# Side-chain preferences of an antibody Fv modelled against a DUF2218 protein

The starting design is an antibody Fv that sits against a largely helical surface of a DUF2218 domain-containing protein from Yersiniaceae. All structures and binding outcomes described here are computational predictions, not measurements.

Target sequence: MFNSIAIVETPHAANYLRKLCIHWQQRFTVEFDTKSGTIDFGNGETTHISVTDRSLKICVSAPQKNCVNELEQIVEEHINRFSRKESLFFNWRMSD

Starting design: VH: QVQLQQSGPGLVKPSGTLSLTCAVSGASITGRYSWSWVRQSPGRGLEWIGGINANGNTFYSPSLKSRVTMSVDQPKNQFSLHLTSVTAADTAVYYCARYEDGLKYWGQGTLVTVSS VL: DIQLTQSPSSLSVSVGDRVTITCRASQAIFSLLAWYQQKPGKAPKLLLYADDVLDSGVPSRFSGSGSGTDFTLTISSLQPEDFATYYCQHNDKFIFFGGGTKVEIK

Structure prediction before any mutation:
């Protein structure tokens, strides 16, 4: 199992968590509250998101390394749809 | 190109079961999308019936949950709707659709009339 | 749960007019409104999702705005092919549609 983590500085982290989870719960099995959420993409592929007042922490997980890179792009692209008034910097770091 | 082709009878007797099938071409039913049934009538407008998410889990409109089942036939690349105990209020045009960022691809629609 | 009320239910307009259609939610929603166009005898066609993102191939004269309970679809200069019925749609765990707005020729 391979993981990649990004910590994104933003005062709007809670808003991005909620928008992303609501957006994807029509397509995927999603569990979330005001501070964290998990999206199950199937086939062992998941993302876990947690928030503070100033940051959005994103962990993508997959059984194959190239799938982790694809998940990074998918999650980043979808969050950027919601961040039209600010630029977000995703510093992805693979941990496994 | 993704196409959704509906089939099933257009006339159903009261208290019977409405059964429709949606055949998918140009994409796999096991892809990372969800698959929905929606109906439309003059009295109710557009009404979402339920869906099957990319993980294979079904979820149904609370108002119809007791009467609806949906299923996938992976070998045939199809998904189906069954609505039991129908009345005249269930007369509508029924659509299947694929959810992506909204309901992007739709079937051609099937008018189902509930009549004695 | 959340009900969507569209207004007006219909309007008569001319080619070239600016058209604004309103969708009101019964309680605040968080930026996941979609808009559809439907012509007689056809399935709805997705125009916008996530409040203001145009679906591919949708002309730029269509735009969306709003937040909280009040959302709008705007057609900046109506074209002959834009006479249709328009629906808003909100999704949470479930999908909810507005009652529709018919845009017809004056």
């Amino acid at each position: 199992m391979f993981n990649s983590i990004a910590i994104v500085e933003t005062p709007h982290a809670a808003n991005y968590l909620r928008k992303l989870c609501i957006h994807w719960q029509q397509r995927f099995t999603v569990e979330f509250d005001t501070k964290s959420g998990t999206i199950d993409f199937g086939n062992g592929e998941t993302t876990h998101i947690s928030v503070t007042d100033r940051s959005l922490k994103i962990c993508v997980s997959a059984p194959q390394k190239n799938c982790v890179n694809e998940l990074e792009q998918i999650v980043e692209e979808h969050i950027n749809r919601f961040s039209r008034k600010e630029s977000l910097f995703f510093n992805w770091r693979m941990s496994d | 190109q993704v196409q959704l082709q509906q089939s099933g009878p257009g006339l159903v007797k009261p208290s019977g079961t409405l059964s429709l099938t949606c055949a998918v071409s140009g994409a796999s039913i096991t892809g990372r999308y969800s698959w929905s049934w929606v109906r439309q009538s003059p009295g109710r407008g557009l009404e979402w019936i339920g869906g099957i998410n990319a993980n294979g889990n079904t979820f149904y409109s609370p108002s119809l949950k007791s009467r609806v089942t949906m299923s996938v036939d992976q070998p045939k690349n199809q998904f189906s709707l069954h609505l039991t105990s129908v009345t005249a209020a269930d007369t509508a045009v029924y659509y299947c659709a694929r959810y992506e960022d909204g309901l992007k691809y739709w079937g051609q629609g099937t008018l189902v009339t509930v009549s004695s | 749960d959340i009900q969507l009320t569209q207004s007006p239910s219909s309007l008569s307009v001319s080619v070239g007019d600016r058209v604004t259609i309103t969708c009101r939610a019964s309680q605040a929603i968080f930026s996941l409104l979609a808009w559809y166009q439907q012509k007689p005898g056809k399935a709805p066609k997705l125009l916008l999702y996530a409040d203001d993102v145009l679906d591919s191939g949708v002309p730029s004269r269509f735009s969306g705005s709003g937040s909280g309970t009040d959302f709008t679809l705007t057609i900046s200069s109506l074209q002959p092919e834009d006479f249709a019925t328009y629906y808003c749609q909100h999704n949470d765990k479930f999908i909810f549609f507005g009652g529709g707005t018919k845009v017809e020729i004056k």

Residues are numbered sequentially along each chain, without an antibody numbering scheme. CDR-H1 and CDR-H2 meet the target segment from Q26 to T29, where a helix gives way to a strand, while CDR-H3 reaches target H23, Q26, R27 and R81. CDR-L1 lies along target R18, K19, I22 and H23, CDR-L2 pairs with target R84, and CDR-L3 gathers around target Q26. Each variant is built on and compared with the best design so far, called the template.

## 1. CDR-H1, CDR-H2 and CDR-L1

Incorporating heavy-chain R32S and N55T with light-chain L32Y is predicted to reduce affinity. The serine gives up a salt bridge to target E45, and the threonine bonds to target T29 but no longer to the D40 backbone. The tyrosine gains a hydrogen bond to target H23 while leaving F82. No single substitution can be held responsible.

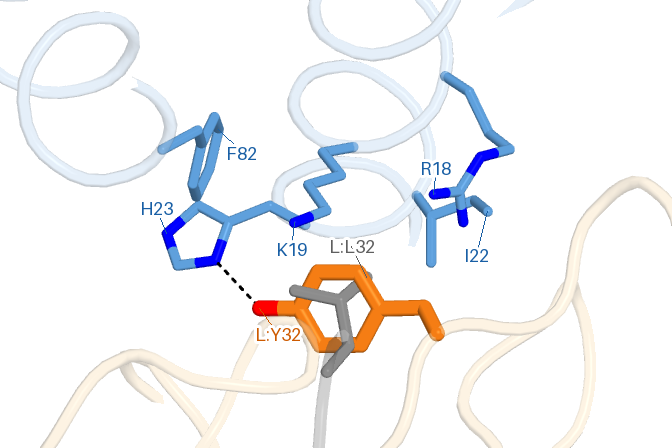
Light-chain L32Y near target K19, I22, H23 and F82, with the old side chain gray, the new one orange and target residues blue. The close-ups each come from a single predicted structure, whose polar contacts are dashed; the text goes by what most predictions agree on, which may be fewer bonds.

## 2. CDR-H2, CDR-H3 and CDR-L3

With heavy-chain A54S and Y99D and light-chain N91A and D92R, the binder is expected to bind far less avidly. The original residues all contact target Q26 or R27. Removing the tyrosine ring from this pair may contribute, but the variant cannot be placed reliably, so its contacts are unknown.

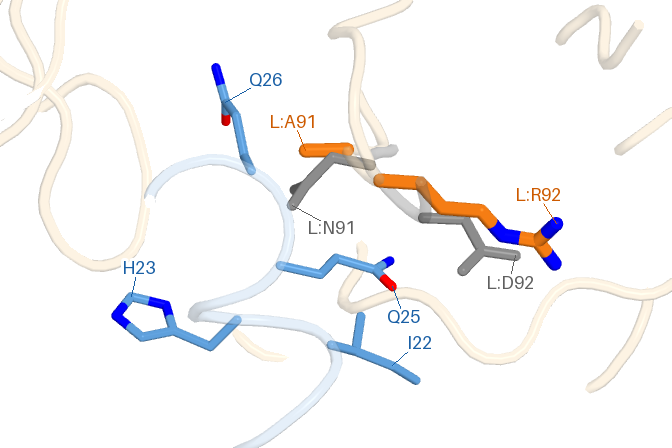
Light-chain D92R and N91A beside target I22, H23, Q25 and Q26.

## 3. CDR-H1 and CDR-H3

Heavy-chain S34N, Y99E and D101S together seem to hurt predicted binding severely. No dependable structure emerges. On chemical grounds, glutamate cannot reproduce the aromatic packing against target Q26 and R27, and serine cannot keep the aspartate's salt bridge with target R81.

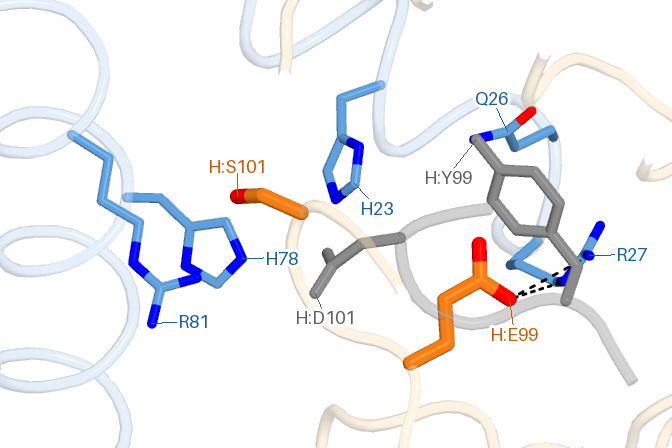
Heavy-chain D101S and Y99E with target H23, Q26, R27 and R81.

## 4. CDR-L1 and CDR-L3

Introducing light-chain F30G, L32I, N91G and D92F is predicted to lower affinity sharply. The glycines remove side chains that rest on target R18 and Q26 and may also loosen both loops. This remains conjecture, because the modelled binding mode is uncertain.

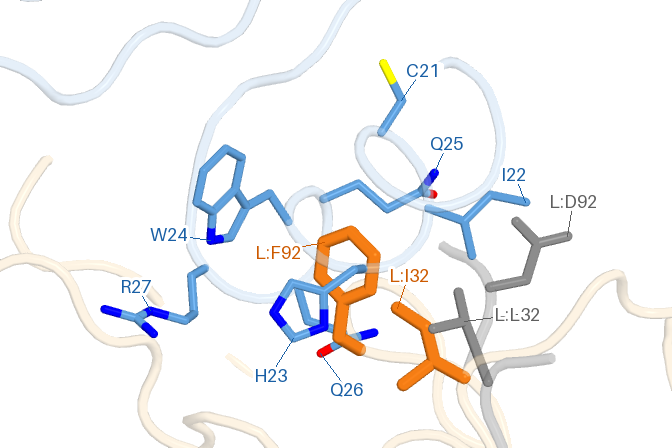
Light-chain L32I and D92F, with the variant laid onto the template's pose, beside target C21 through R27.

## 5. CDR-H1 and CDR-H3

With heavy-chain S34F, Y99T and D101K, the Fv is expected to hold the target much more weakly. No credible pose is found. Phenylalanine cannot make the serine's hydrogen bond to the target Q26 backbone, threonine offers less packing surface than tyrosine, and lysine would bring a like charge toward target R81.

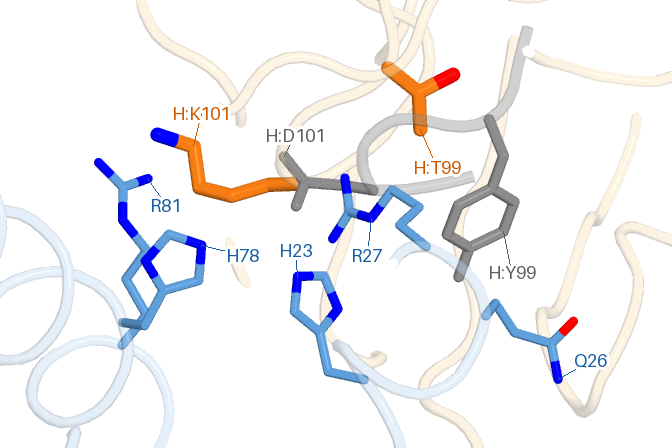
Heavy-chain D101K and Y99T near target H23, Q26, R27 and R81.

## 6. CDR-H1, CDR-L1 and CDR-L3

Heavy-chain R32L with light-chain F30Y and I95F appears to impair modelled binding greatly. The new residues keep their predecessors' packing partners, although leucine forfeits the salt bridge to target E45. Elsewhere, heavy-chain S34, N53 and A54 lose hydrogen bonds to target Q26, T29 and R27, respectively, suggesting that the heavy chain sits less well along this segment.

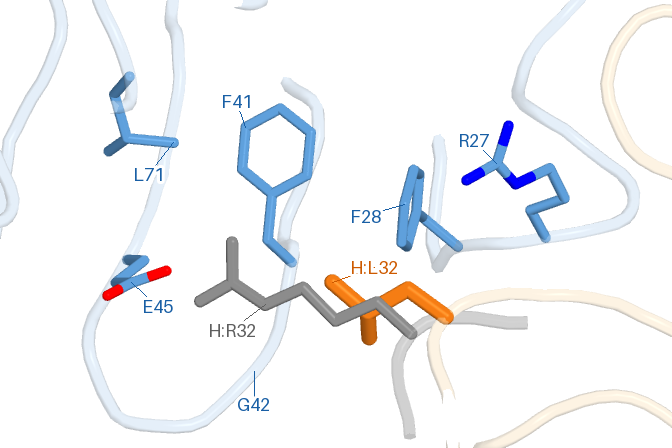
Heavy-chain R32L among target R27, F28 and E45.

## 7. The heavy-chain CDRs

Incorporating heavy-chain S34T, F59H and Y99S is predicted to reduce affinity greatly. All three original residues contact target Q26, and two large aromatic side chains give way to smaller, polar ones. Poorer packing is plausible, but the structure is too uncertain to show it. The starting design remains the template.

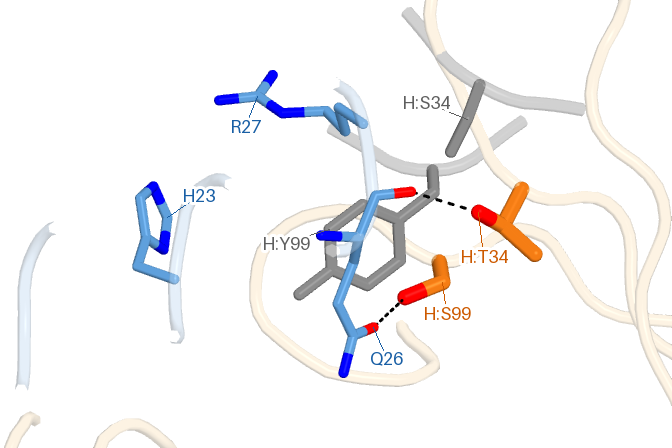
Heavy-chain Y99S and S34T beside target H23, Q26 and R27.

## 8. CDR-H1, CDR-L1 and CDR-L3

With heavy-chain R32G and light-chain F30D and D92H, the binder is expected to bind more avidly. The new aspartate keeps the packing against target R18 and adds a salt bridge, a natural match for this basic patch. Glycine gives up contacts with target F28 and E45, but it and the histidine preserve bonds to target R27 and Q26, respectively, through their own backbones. Light-chain Y49 also engages target H23 and R81. The contributions cannot be separated, and all three substitutions enter the template.

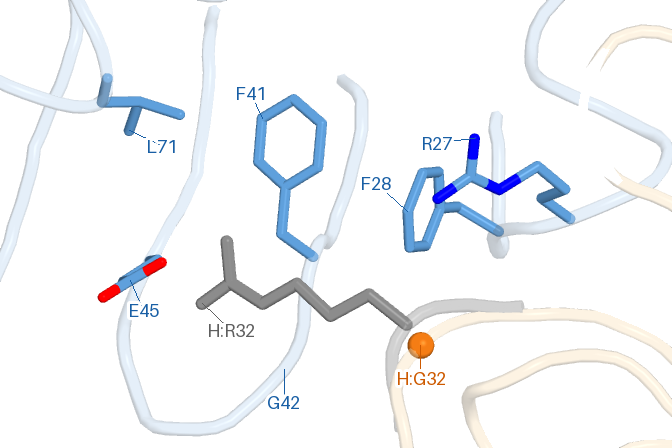
Heavy-chain R32G near target R27, F28 and E45.

## 9. CDR-L3

Light-chain N91Y seems to help predicted binding greatly. The asparagine only grazes target I22 and Q26, whereas tyrosine both packs against target H23 and hydrogen-bonds to it. Its longer reach and hydroxyl-bearing ring probably suit the histidine, which is both aromatic and polar. Further contacts appear, including a salt bridge from light-chain D51 to target K19. The substitution is carried forward.

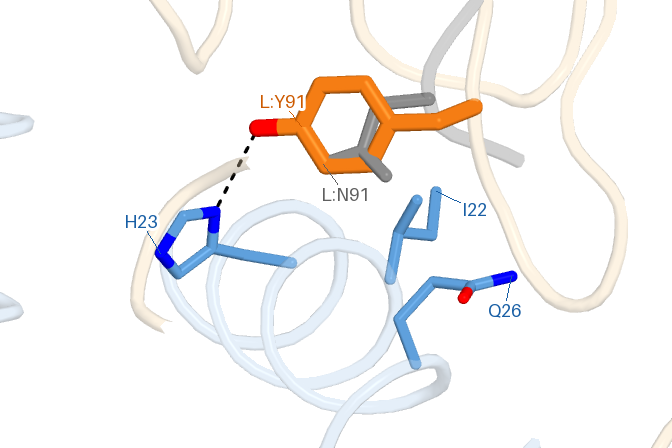
Light-chain N91Y with target I22, H23 and Q26.

## 10. The light-chain framework

Introducing light-chain Y49N is predicted to lower affinity sharply. The tyrosine lies against target H23 and hydrogen-bonds to R81, while asparagine makes no persistent contact, presumably because it is too short. Heavy-chain D101 also loses its packing on target H23. A framework residue can thus be an important part of the modelled interface, and the tyrosine is retained.

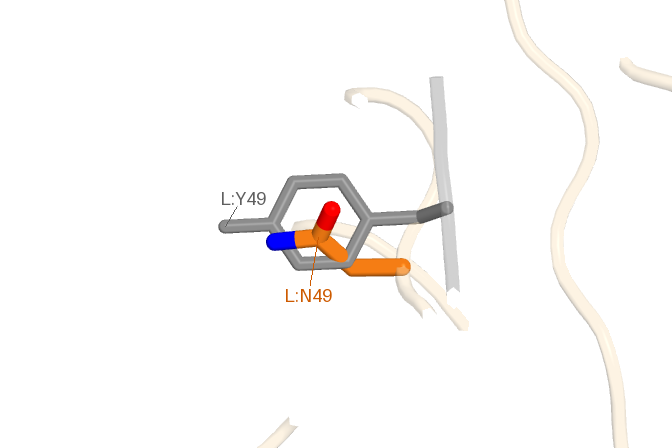
Light-chain Y49N, with the template laid onto the variant's pose and no target residue near enough to draw.

## 11. CDR-H2

With heavy-chain N55Y, the Fv is expected to bind far less avidly. Asparagine bonds to the backbone of target T29 and D40. Tyrosine instead packs against target F28, F41 and G42 and bonds to the backbone from D40 to G42, while heavy-chain N53 and N57 lose their bonds to target T29. The bulky ring may displace the loop from that strand, at a cost its added contacts do not repay.

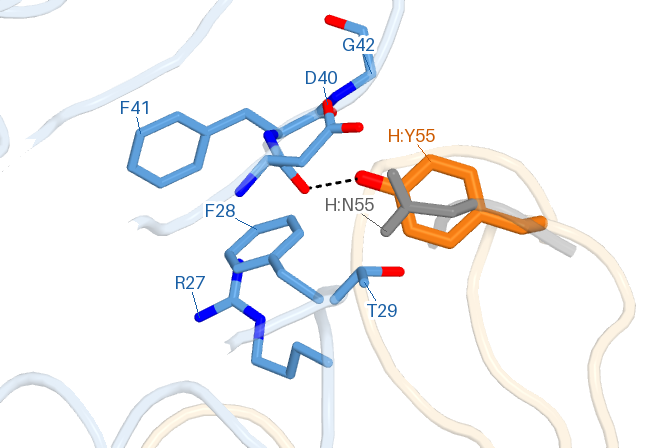
Heavy-chain N55Y among target F28, T29, D40, F41 and G42.

## 12. CDR-H2, CDR-L1 and CDR-L2

Heavy-chain N57T with light-chain S31Q, A50D and D52E appears to harm computed binding severely. The glutamate preserves the salt bridge to target R84, but the threonine scarcely reaches target T29. The new aspartate engages target H23 and R81 just as light-chain Y49 loses both, so it may be competing with a more useful neighbour.

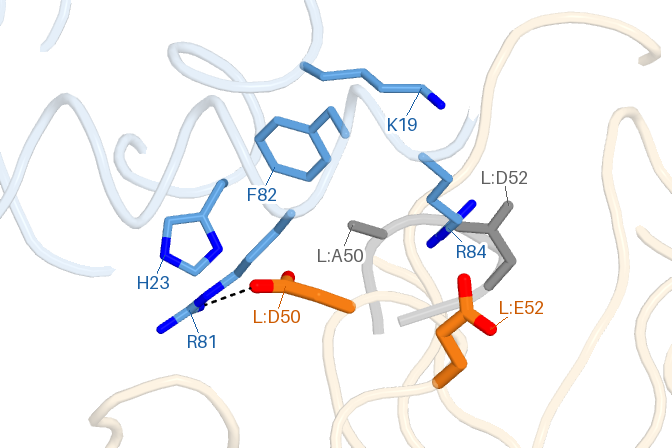
Light-chain A50D and D52E near target K19, H23, R81 and R84.

## 13. CDR-H1, CDR-H2 and CDR-L3

Incorporating heavy-chain S34G and N57E with light-chain H92N and F94L is predicted to raise affinity. Glutamate keeps the hydrogen bond to target T29, and heavy-chain N55 gains one to the same residue. Light-chain N92 exchanges packing on target I22 for a backbone bond to target Q26, and light-chain K93 settles against target Q25. Glycine loses the serine's bond to target Q26, while leucine remains peripheral. These small rearrangements identify no single cause, and all four substitutions join the template.

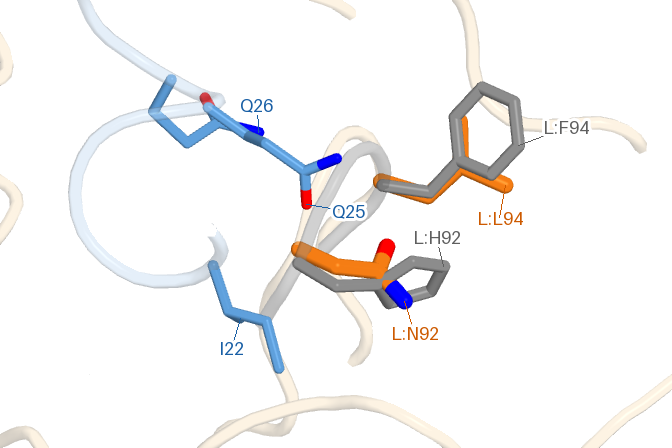
Light-chain H92N and F94L beside target I22, Q25 and Q26.

## 14. CDR-H1

With heavy-chain Y33A, the binder is expected to bind much as before. Packing against target R27 largely disappears, as does the bond from heavy-chain N53 to target T29, which suggests that neither is essential here. The template is unchanged.

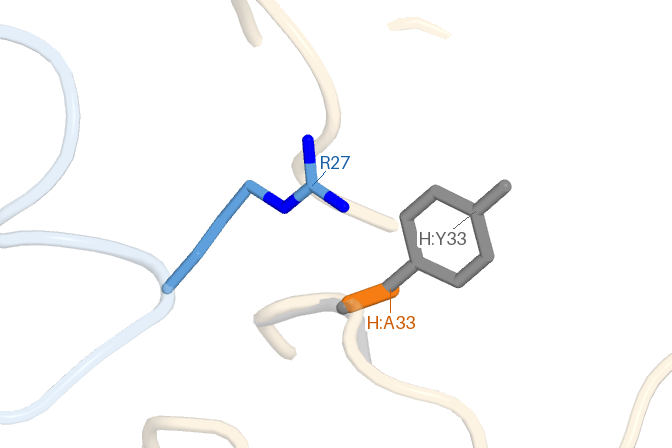
Heavy-chain Y33A next to target R27.

## 15. CDR-L1, CDR-L3 and the light-chain framework

Light-chain S31R, Y49R, Y91F and N92Y together seem to hurt predicted binding greatly. The new arginines approach target R84 and R81, respectively, where repulsion is likely. Both new aromatic residues rest on target I22, and their predecessors' hydrogen bonds to target H23 and Q26 are lost. The cost of removing the light-chain Y91 hydroxyl cannot be separated from the rest.

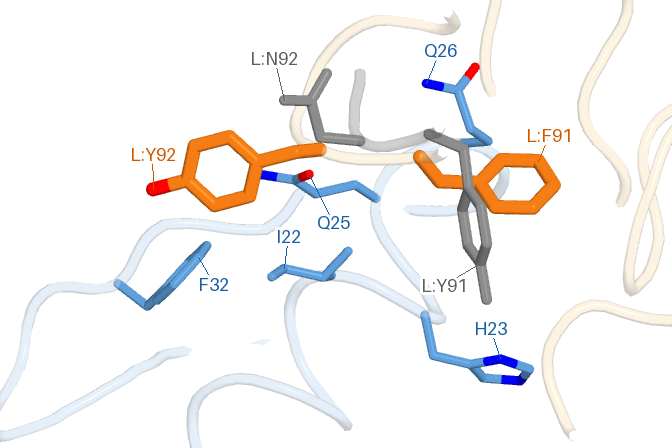
Light-chain N92Y and Y91F with target I22, H23, Q25 and Q26.

## 16. CDR-H3

Introducing heavy-chain D101E is predicted to leave affinity about the same. Glutamate keeps the hydrogen bond to target H23 and the salt bridge to R81. It adds a bond to target H78 and a salt bridge to R27, but no longer packs against H23. Either acid appears adequate, and the template keeps aspartate.

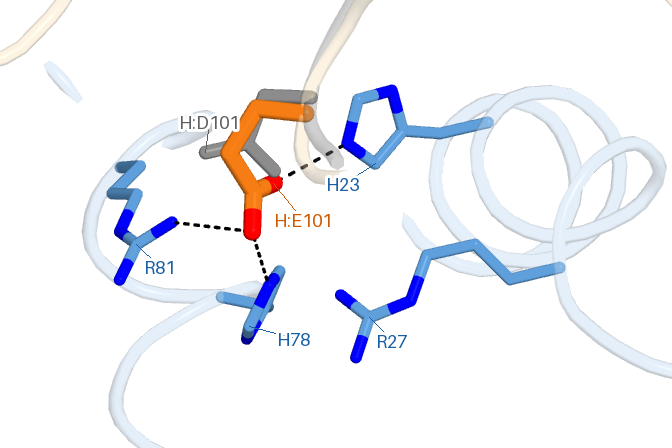
Heavy-chain D101E among target H23, R27, H78 and R81.

## The resulting design and the target's preferences

Variant 13 is the best design, with predicted binding far better than that of the start. It carries heavy-chain R32G, S34G and N57E and light-chain F30D, N91Y, D92N and F94L.

Final design: VH: QVQLQQSGPGLVKPSGTLSLTCAVSGASITGGYGWSWVRQSPGRGLEWIGGINANGETFYSPSLKSRVTMSVDQPKNQFSLHLTSVTAADTAVYYCARYEDGLKYWGQGTLVTVSS VL: DIQLTQSPSSLSVSVGDRVTITCRASQAIDSLLAWYQQKPGKAPKLLLYADDVLDSGVPSRFSGSGSGTDFTLTISSLQPEDFATYYCQHYNKLIFFGGGTKVEIK

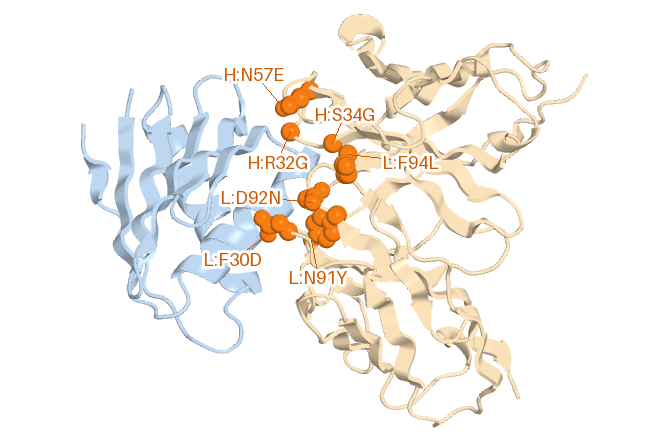
The whole final complex, with the target pale blue, the binder pale orange and side chains that differ from the start as orange spheres.

The predictions most clearly favour tyrosines at light-chain 49 and 91, which combine packing and hydrogen bonding around target H23 and R81, and a compact asparagine at heavy-chain 55 beside target T29 and D40. Single substitutions support each of these choices. Less direct evidence favours acidic residues at light-chain 30 and heavy-chain 101, facing target R18 and R81, and tyrosine at heavy-chain 99 against target Q26 and R27. Every variant lacking that tyrosine loses a reliable pose, although each carries other substitutions too.

Heavy-chain positions 32 to 34 can accept small residues, and heavy-chain 32 and light-chain 92 bond through their backbones. The predictions argue against shortening light-chain Y49 or crowding it with an adjacent acid, against a bulky ring at heavy-chain 55, and against positive charge near target R81 and R84. They give little reason to seek extra contacts at the expense of those already made along target H23 to T29.